# Substitutions in a minibinder against a RecA-dependent nuclease

## The starting design

The starting design is a 93-residue helical minibinder that lays its first and third helices against the target, the recombination enhancement RecA-dependent nuclease of an unclassified Caudoviricetes virus. Every structure and every effect on binding described here is computed rather than measured.

Target sequence: MSIDYSTFAFPKGSPKIKKKVQIKNKTNKLAYKEKKRESILTDNMERCYICGSKKCDIHEIFGGCRRQKSIEHKLVIPVCRHDHSNIRNFENWLHKTAQKKFEETHTREEFIKEFGKSFI

Starting binder sequence: NEEDEDEEALQMFQYIMRRMFQRARSRASAYFKGDEEKLEIFLRALDFLEEEAEQLIEEAKEAGESASDDEIHRFRHMMRKLFRILFRIIKSQ

Folding the sequences together gives this model.
């Protein structure tokens, strides 16, 4: 079973739903940022994983329905806007790197259960 | 396909290396604004370092070698430290 990379990150909510979700999102945003402050892939969450730029977003290695599992297992990296816009240039490498790191403490079967397939 | 993975790893190494140098050059223009002598010295140092890095990658390709994730990670770490030191040394002149 492959991870669906044709992911549709489009919202289905109405503007009314977005407003109420925004109130919850402010609280969830603080908890979300706290959960994303650590990574098993790097010790430095303040600099872009690729180029070292200071202004970064946090990128979940496995997206879509696997996004929460990426956060749970600290499979996240800081990425600047430039490198995030070009993530297709290294996304396959990121998937393999993250899997290798996860498997230092888990089995291949556990990875497939959590993330849907093996990238290696 | 081990050969495909080896090429992918070296391509990623090269991509990261080039992005780090591109970022350092961009920062240097702002950091040394108004001091063309220090900027030139810094850019010459980056040219030398990038040429050395490109040569290492080319030698790895010719030897059929790959780059491990640990080597890429150590390279990123080393380069950040090196650029920081280079900025400080040249600025202090």
């Amino acid at each position: 079973m492959s991870i669906d990379y044709s992911t549709f990150a489009f919202p289905k909510g109405s503007p009314k739903i977005k407003k109420k979700v925004q109130i919850k999102n402010k609280t969830n945003k603080l908890a979300y940022k706290e959960k994303k402050r650590e990574s098993i892939l790097t010790d430095n969450m303040e600099r872009c994983y690729i180029c070292g730029s200071k202004k970064c977003d946090i990128h979940e290695i496995f997206g879509g329905c696997r996004r929460q599992k990426s956060i749970e297992h600290k499979l996240v990296i800081p990425v600047c806007r430039h490198d995030h816009s070009n993530i297709r240039n290294f996304e396959n490498w990121l998937h393999k790197t993250a899997q290798k790191k996860f498997e230092e403490t888990h089995t291949r079967e556990e990875f497939i259960k959590e993330f849907g397939k093996s990238f290696i | 396909n081990e050969e495909d993975e080896d090429e992918e790893a070296l391509q990623m190494f090269q991509y990261i290396m080039r992005r780090m140098f591109q970022r350092a050059r961009s920062r240097a223009s702002a950091y040394f604004k108004g001091d063309e002598e220090k900027l030139e010295i810094f850019l010459r140092a980056l040219d030398f370092l990038e040429e050395e890095a490109e040569q290492l990658i080319e030698e790895a390709k010719e030897a059929g070698e790959s780059a491990s994730d640990d080597e890429i990670h150590r390279f990123r770490h080393m380069m950040r430290k090196l650029f920081r030191i280079l900025f400080r040394i040249i600025k202090s002149q």

Along binder helix 1, Met12, Tyr15 and Ile16 cover a hydrophobic patch formed by the target's Ile50, Phe90 and Trp93. The binder's Glu8 and Arg19 form salt bridges with the target's Lys96 and Asp83, respectively, while its Arg23 rests on the target loop around Cys51. From helix 3, Asp69 and Ile72 meet the target's Trp93, and Arg76 hydrogen-bonds to the target's Tyr49.

Each mutant is built on, and compared with, the best design so far, called the working design.

## M12F, Y15F and I89E

Together, M12F, Y15F and I89E make predicted binding much weaker. The mutant has no reliable pose, so only the old contacts can guide us. Met12 lies against the target's Phe90 and Trp93, and Tyr15 hydrogen-bonds to the target's Asp83 through a hydroxyl that phenylalanine lacks. Ile89 has no lasting target contact, but a charge there could disturb the binder's own packing. Any of the three may be responsible, and none is kept.

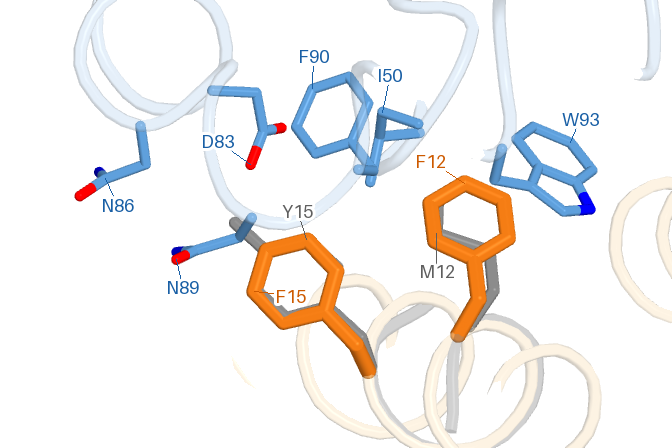
Y15F and M12F, laid onto the earlier pose near the target's Ile50, Asp83, Phe90 and Trp93, with old side chains gray, new ones orange and target residues blue. Each close-up shows one of several predicted models, with close polar atoms joined by dashes; the text goes by what most predictions agree on, which may be fewer bonds.

## I72R

In terms of binding the target, I72R is predicted to leave the binder inferior to the working design. Ile72 sits against the target's Trp93, whereas the arginine mutant finds no dependable placement. A long, charged side chain probably fits this aromatic surface less well than a compact hydrophobic one. Isoleucine stays.

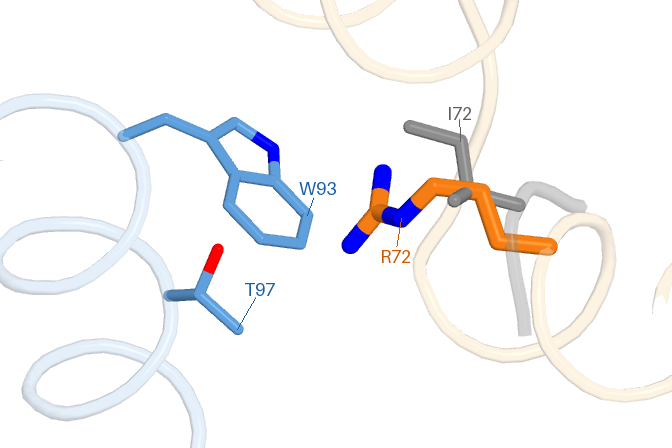
I72R beside the target's Trp93 and Thr97.

## Q11R, M12F and A30K

With Q11R, M12F and A30K, predicted binding improves. Phe12 keeps methionine's contacts with the target's Phe90 and Trp93 and also reaches Ile50. Arg11 only grazes the target's Phe90, and position 30 stays out of steady contact. The pose shifts, bringing the binder's Glu8 against the target's Asn92 and Trp93, with a hydrogen bond to the latter's backbone.

An aromatic ring filling the hydrophobic patch is a plausible explanation, although no substitution is isolated. Notice that M12F has now appeared in both a loss and a gain, so its companions matter. All three substitutions enter the working design.

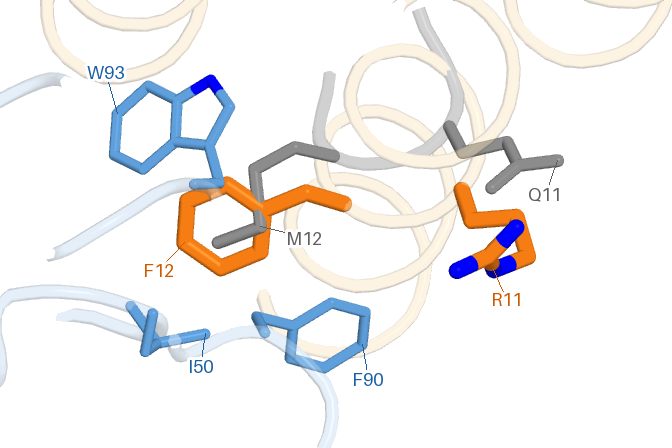
M12F and Q11R with the target's Ile50, Phe90 and Trp93.

## F83M

F83M makes predicted binding essentially no different. Neither side chain at this helix 3 position touches the target consistently. The pose moves, and the binder's Glu8 gains contacts with the target's Phe90 and Asn92, but these bring no clear benefit. Phenylalanine is retained.

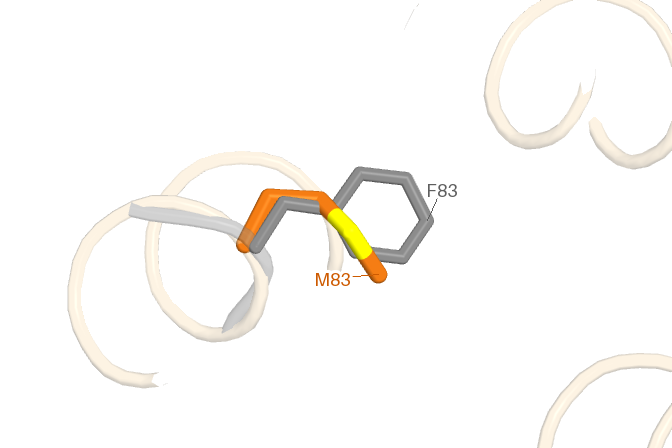
F83M, with the old binder laid onto the new pose and no target residue close enough to draw.

## F12L, D69T and R76P

F12L, D69T and R76P are expected to leave the binder far inferior to the working design. In a shifted pose, Leu12 no longer reaches the target's Ile50, and Thr69 lacks aspartate's hydrogen bonds to the target's Trp93 and Thr97. Pro76 touches the target's Cys51 but gives up the bond to the Tyr49 backbone. Proline also has no amide hydrogen to donate within a helix, so it may distort helix 3. The blame cannot be divided, and all three are dropped.

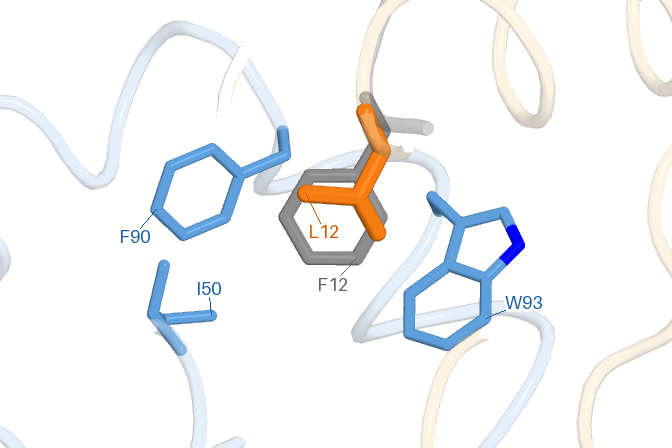
F12L against the target's Ile50, Phe90 and Trp93.

## R23L

With R23L, predicted binding suffers. Arg23 lies near the target's Arg47, so removing its charge might look helpful. However, it also hydrogen-bonds to the target's Ser53 and the backbone of Gly52. Leucine still rests on this loop but cannot make those bonds, and the binder's Arg27 now comes near the target's Arg47 instead. The polar contacts seem to be worth the nearby like charge, and arginine stays.

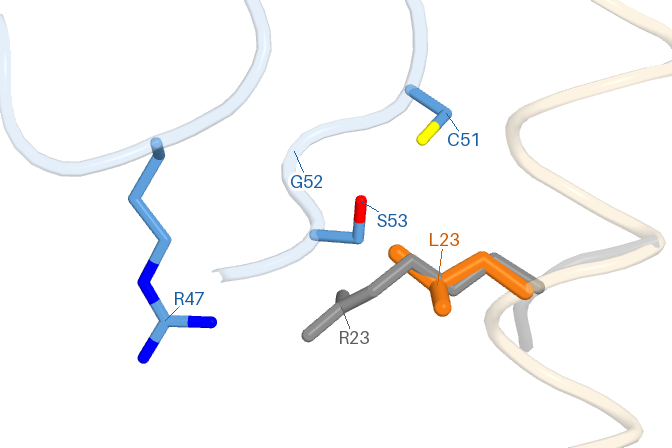
R23L beside the target's Arg47, Cys51, Gly52 and Ser53.

## E8L, F12W and I16P

E8L, F12W and I16P make modelled binding far weaker. No trustworthy pose emerges, and there are three suspects. Leucine removes the carboxylate that Glu8 presents near the target's Asn92 and Trp93. Tryptophan may be too bulky for the space Phe12 occupies. Proline replaces Ile16, which touches the target's Ile50, and may kink helix 1. None is carried forward.

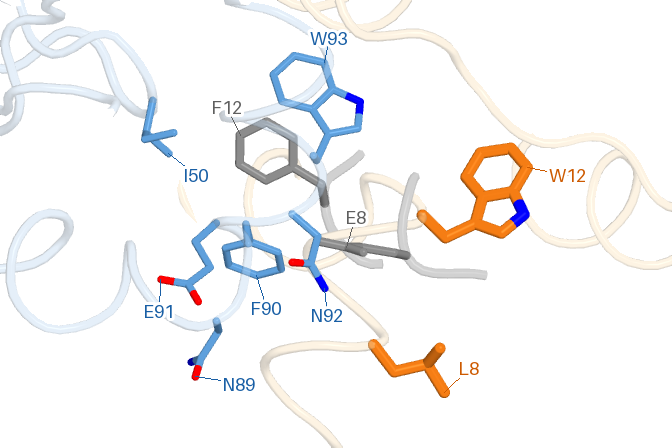
E8L and F12W, laid onto the earlier pose near the target's Ile50, Phe90, Asn92 and Trp93.

## M20F

M20F is predicted to bind the target less well than the working design. Met20 only brushes the target's Ile50 and Cys51, and phenylalanine makes no persistent contact. So small a loss hardly explains the result, though a rigid ring may fit this edge less easily than a flexible chain. Methionine stays.

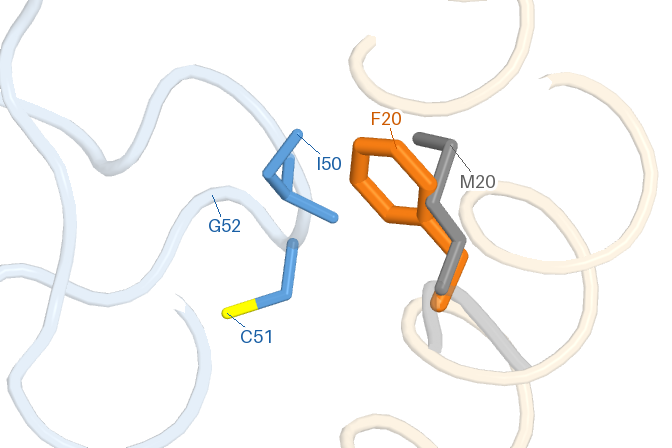
M20F near the target's Ile50, Cys51 and Gly52.

## D69L

With D69L, predicted binding is largely unaffected. Aspartate's hydrogen bonds to the target's Trp93 and Thr97 disappear, and leucine leans on Thr97 instead. Helix 1 also gains contacts, including the binder's Ala9 with the target's Trp93. The hydrogen bonds are apparently replaceable, but with no clear gain the substitution is set aside.

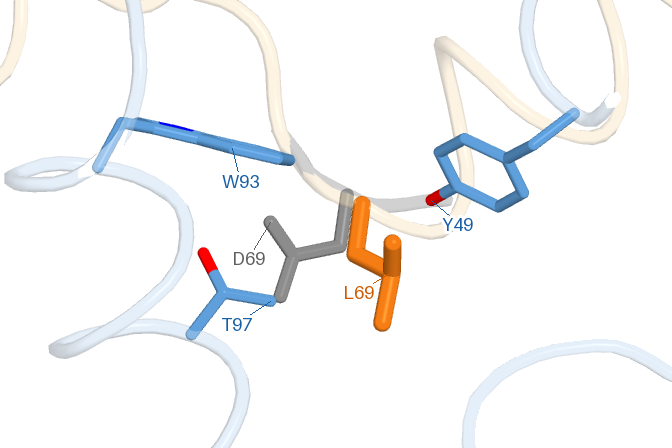
D69L near the target's Tyr49, Trp93 and Thr97, with the old binder laid onto the new pose.

## D69A

D69A makes predicted binding stronger. Alanine gives up the same hydrogen bonds but stays against the target's Trp93. Aspartate is costly to strip of water and is a poor helix former, so its bonds may not repay their price. Leucine also removes the charge without a gain, which suggests that small size matters too. Ala69 joins the working design.

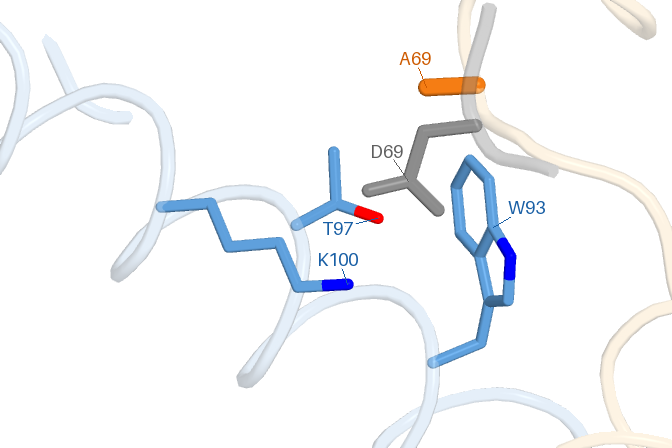
D69A with the target's Trp93, Thr97 and Lys100.

## E5K, R11K and R76L

E5K, R11K and R76L leave the binder far inferior to the working design in predicted binding. Lys5 loses glutamate's salt bridge to the target's Lys96, and Leu76 loses the hydrogen bond to the backbone of the target's Tyr49. Neither holds a contact in the shifted pose, while Lys11 skims the target's Phe90 as arginine does. The two lost polar links are the likeliest causes, though their shares are unknown. The mutant is discarded.

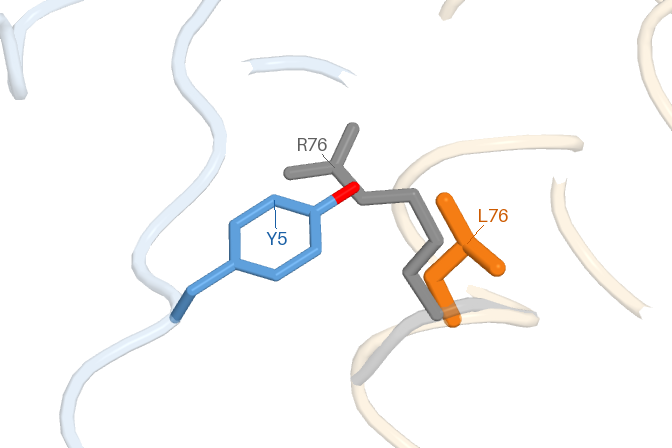
R76L near the target's Tyr5, with the old binder laid onto the new pose.

## R76K

With R76K, predicted binding improves. Like arginine, and unlike leucine or proline, lysine can donate a side-chain hydrogen bond, and it keeps the link to the backbone of the target's Tyr49. The pose shifts, perhaps because the slimmer side chain lets the helix settle better, but the contacts alone do not explain the gain. Lys76 is carried forward.

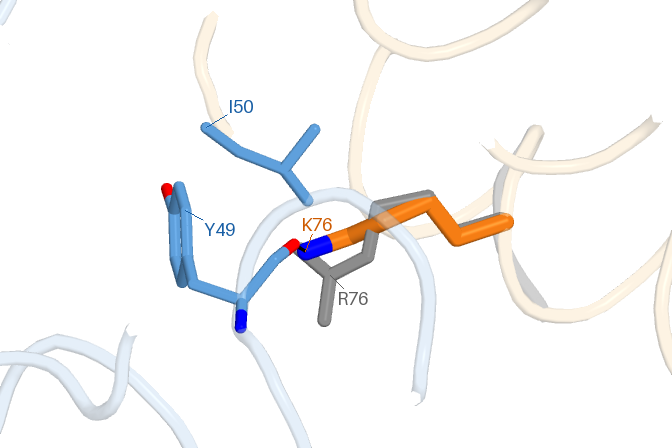
R76K near the target's Tyr49 and Ile50, with the old binder laid onto the new pose.

## E71M

E71M makes little difference to predicted binding. Glu71 touches the target's Met1, and methionine loses that contact as the pose shifts. Chain ends are often mobile, so this contact may be worth little. Glutamate remains.

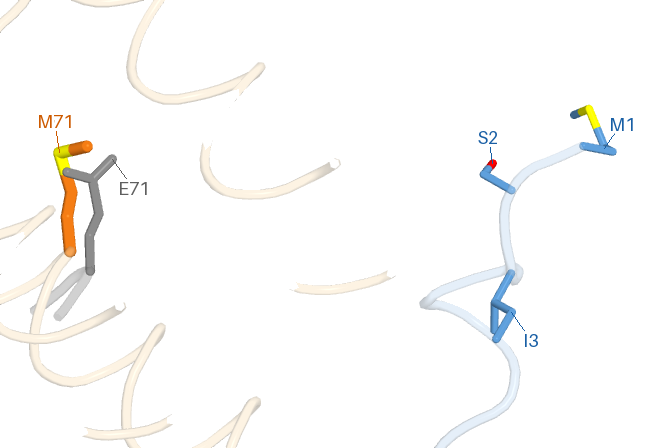
E71M beside the target's Met1, Ser2 and Ile3.

## E8I, F13L and Y15R

E8I, F13L and Y15R are expected to bind the target far less well than the working design. The mutant cannot be placed with confidence. Isoleucine cannot make Glu8's side-chain hydrogen bonds around the target's Asn92 and Trp93, and leucine shrinks Phe13, which rests on the target's Met1 and Ile3. Arginine replaces Tyr15, which both covers the target's Ile50 and Phe90 and hydrogen-bonds to Asp83 and Asn86. Any of these losses could matter, and all three substitutions are rejected.

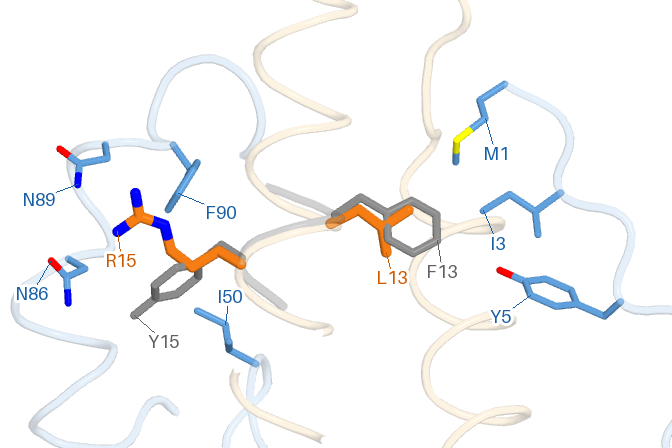
Y15R and F13L, laid onto the earlier pose near the target's Met1, Ile3, Ile50, Asn86 and Phe90.

## F48E

With F48E, predicted binding is about the same. This helix 2 position makes no regular target contact with either side chain, which probably explains why so drastic a change is tolerated. It is not adopted.

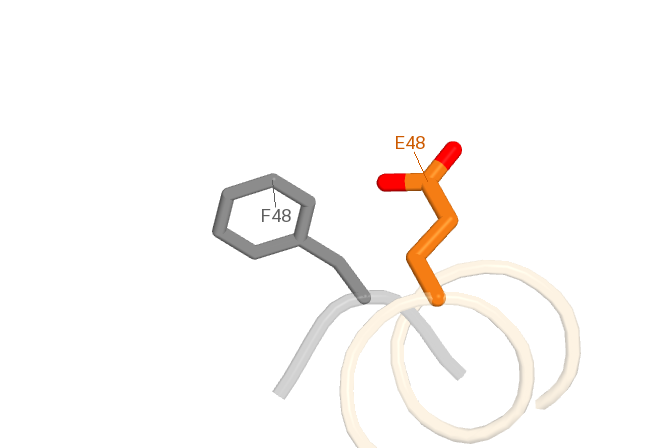
F48E, with no target residue close enough to draw.

## L10I

L10I leaves modelled binding much as it is. Leu10 touches the target's Met1 and isoleucine does not, again suggesting that individual contacts with this chain end count for little. Leucine stays.

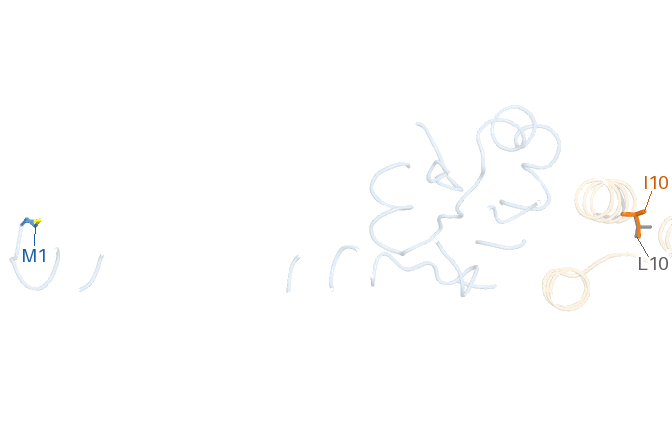
L10I beside the target's Met1.

## The resulting design

The best design carries Q11R, M12F, A30K, D69A and R76K. It is predicted to bind far better than the starting design, with a confidently modelled interface.

Final binder sequence: NEEDEDEEALRFFQYIMRRMFQRARSRASKYFKGDEEKLEIFLRALDFLEEEAEQLIEEAKEAGESASADEIHRFKHMMRKLFRILFRIIKSQ

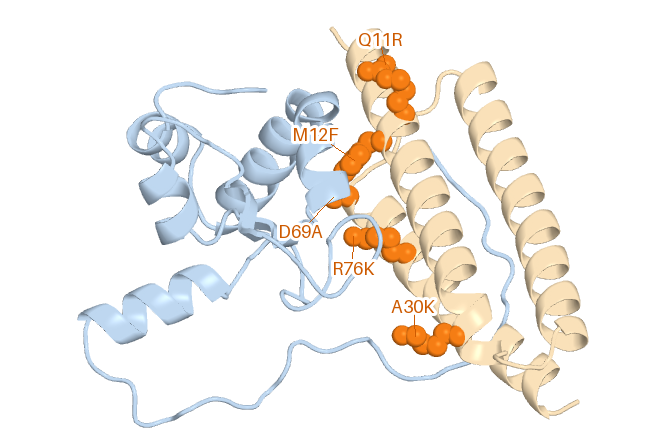
The whole final complex, with the target pale blue, the binder pale orange and the side chains that differ from the start as orange spheres.

## What this target wants from a binder

The predictions favor hydrophobic cover for the target's Ile50, Phe90 and Trp93. The binder supplies it with Phe12, Tyr15 and Ile16 on helix 1, and with a small Ala69 and a compact Ile72 on helix 3.

Around this patch, they favor polar partners. Binder Lys76 bonds to the backbone of the target's Tyr49, and arginine is preferred over leucine at binder position 23, beside the target's Gly52 and Ser53. The binder's Glu5 pairs with the target's Lys96, Glu8 with Asn92 and Trp93, and Tyr15 and Arg19 with Asp83. None of these last four, nor Phe12 or Ile16, is changed alone, so their individual importance remains an inference.

The binder also lies along the target's N-terminal stretch, though positions 10 and 71 there tolerate the substitutions tried, as do positions 48 and 83 outside the interface. The predictions argue against arginine at binder position 72 and phenylalanine at 20. Less directly, they warn against proline in the contacting helices and against removing several polar links at once.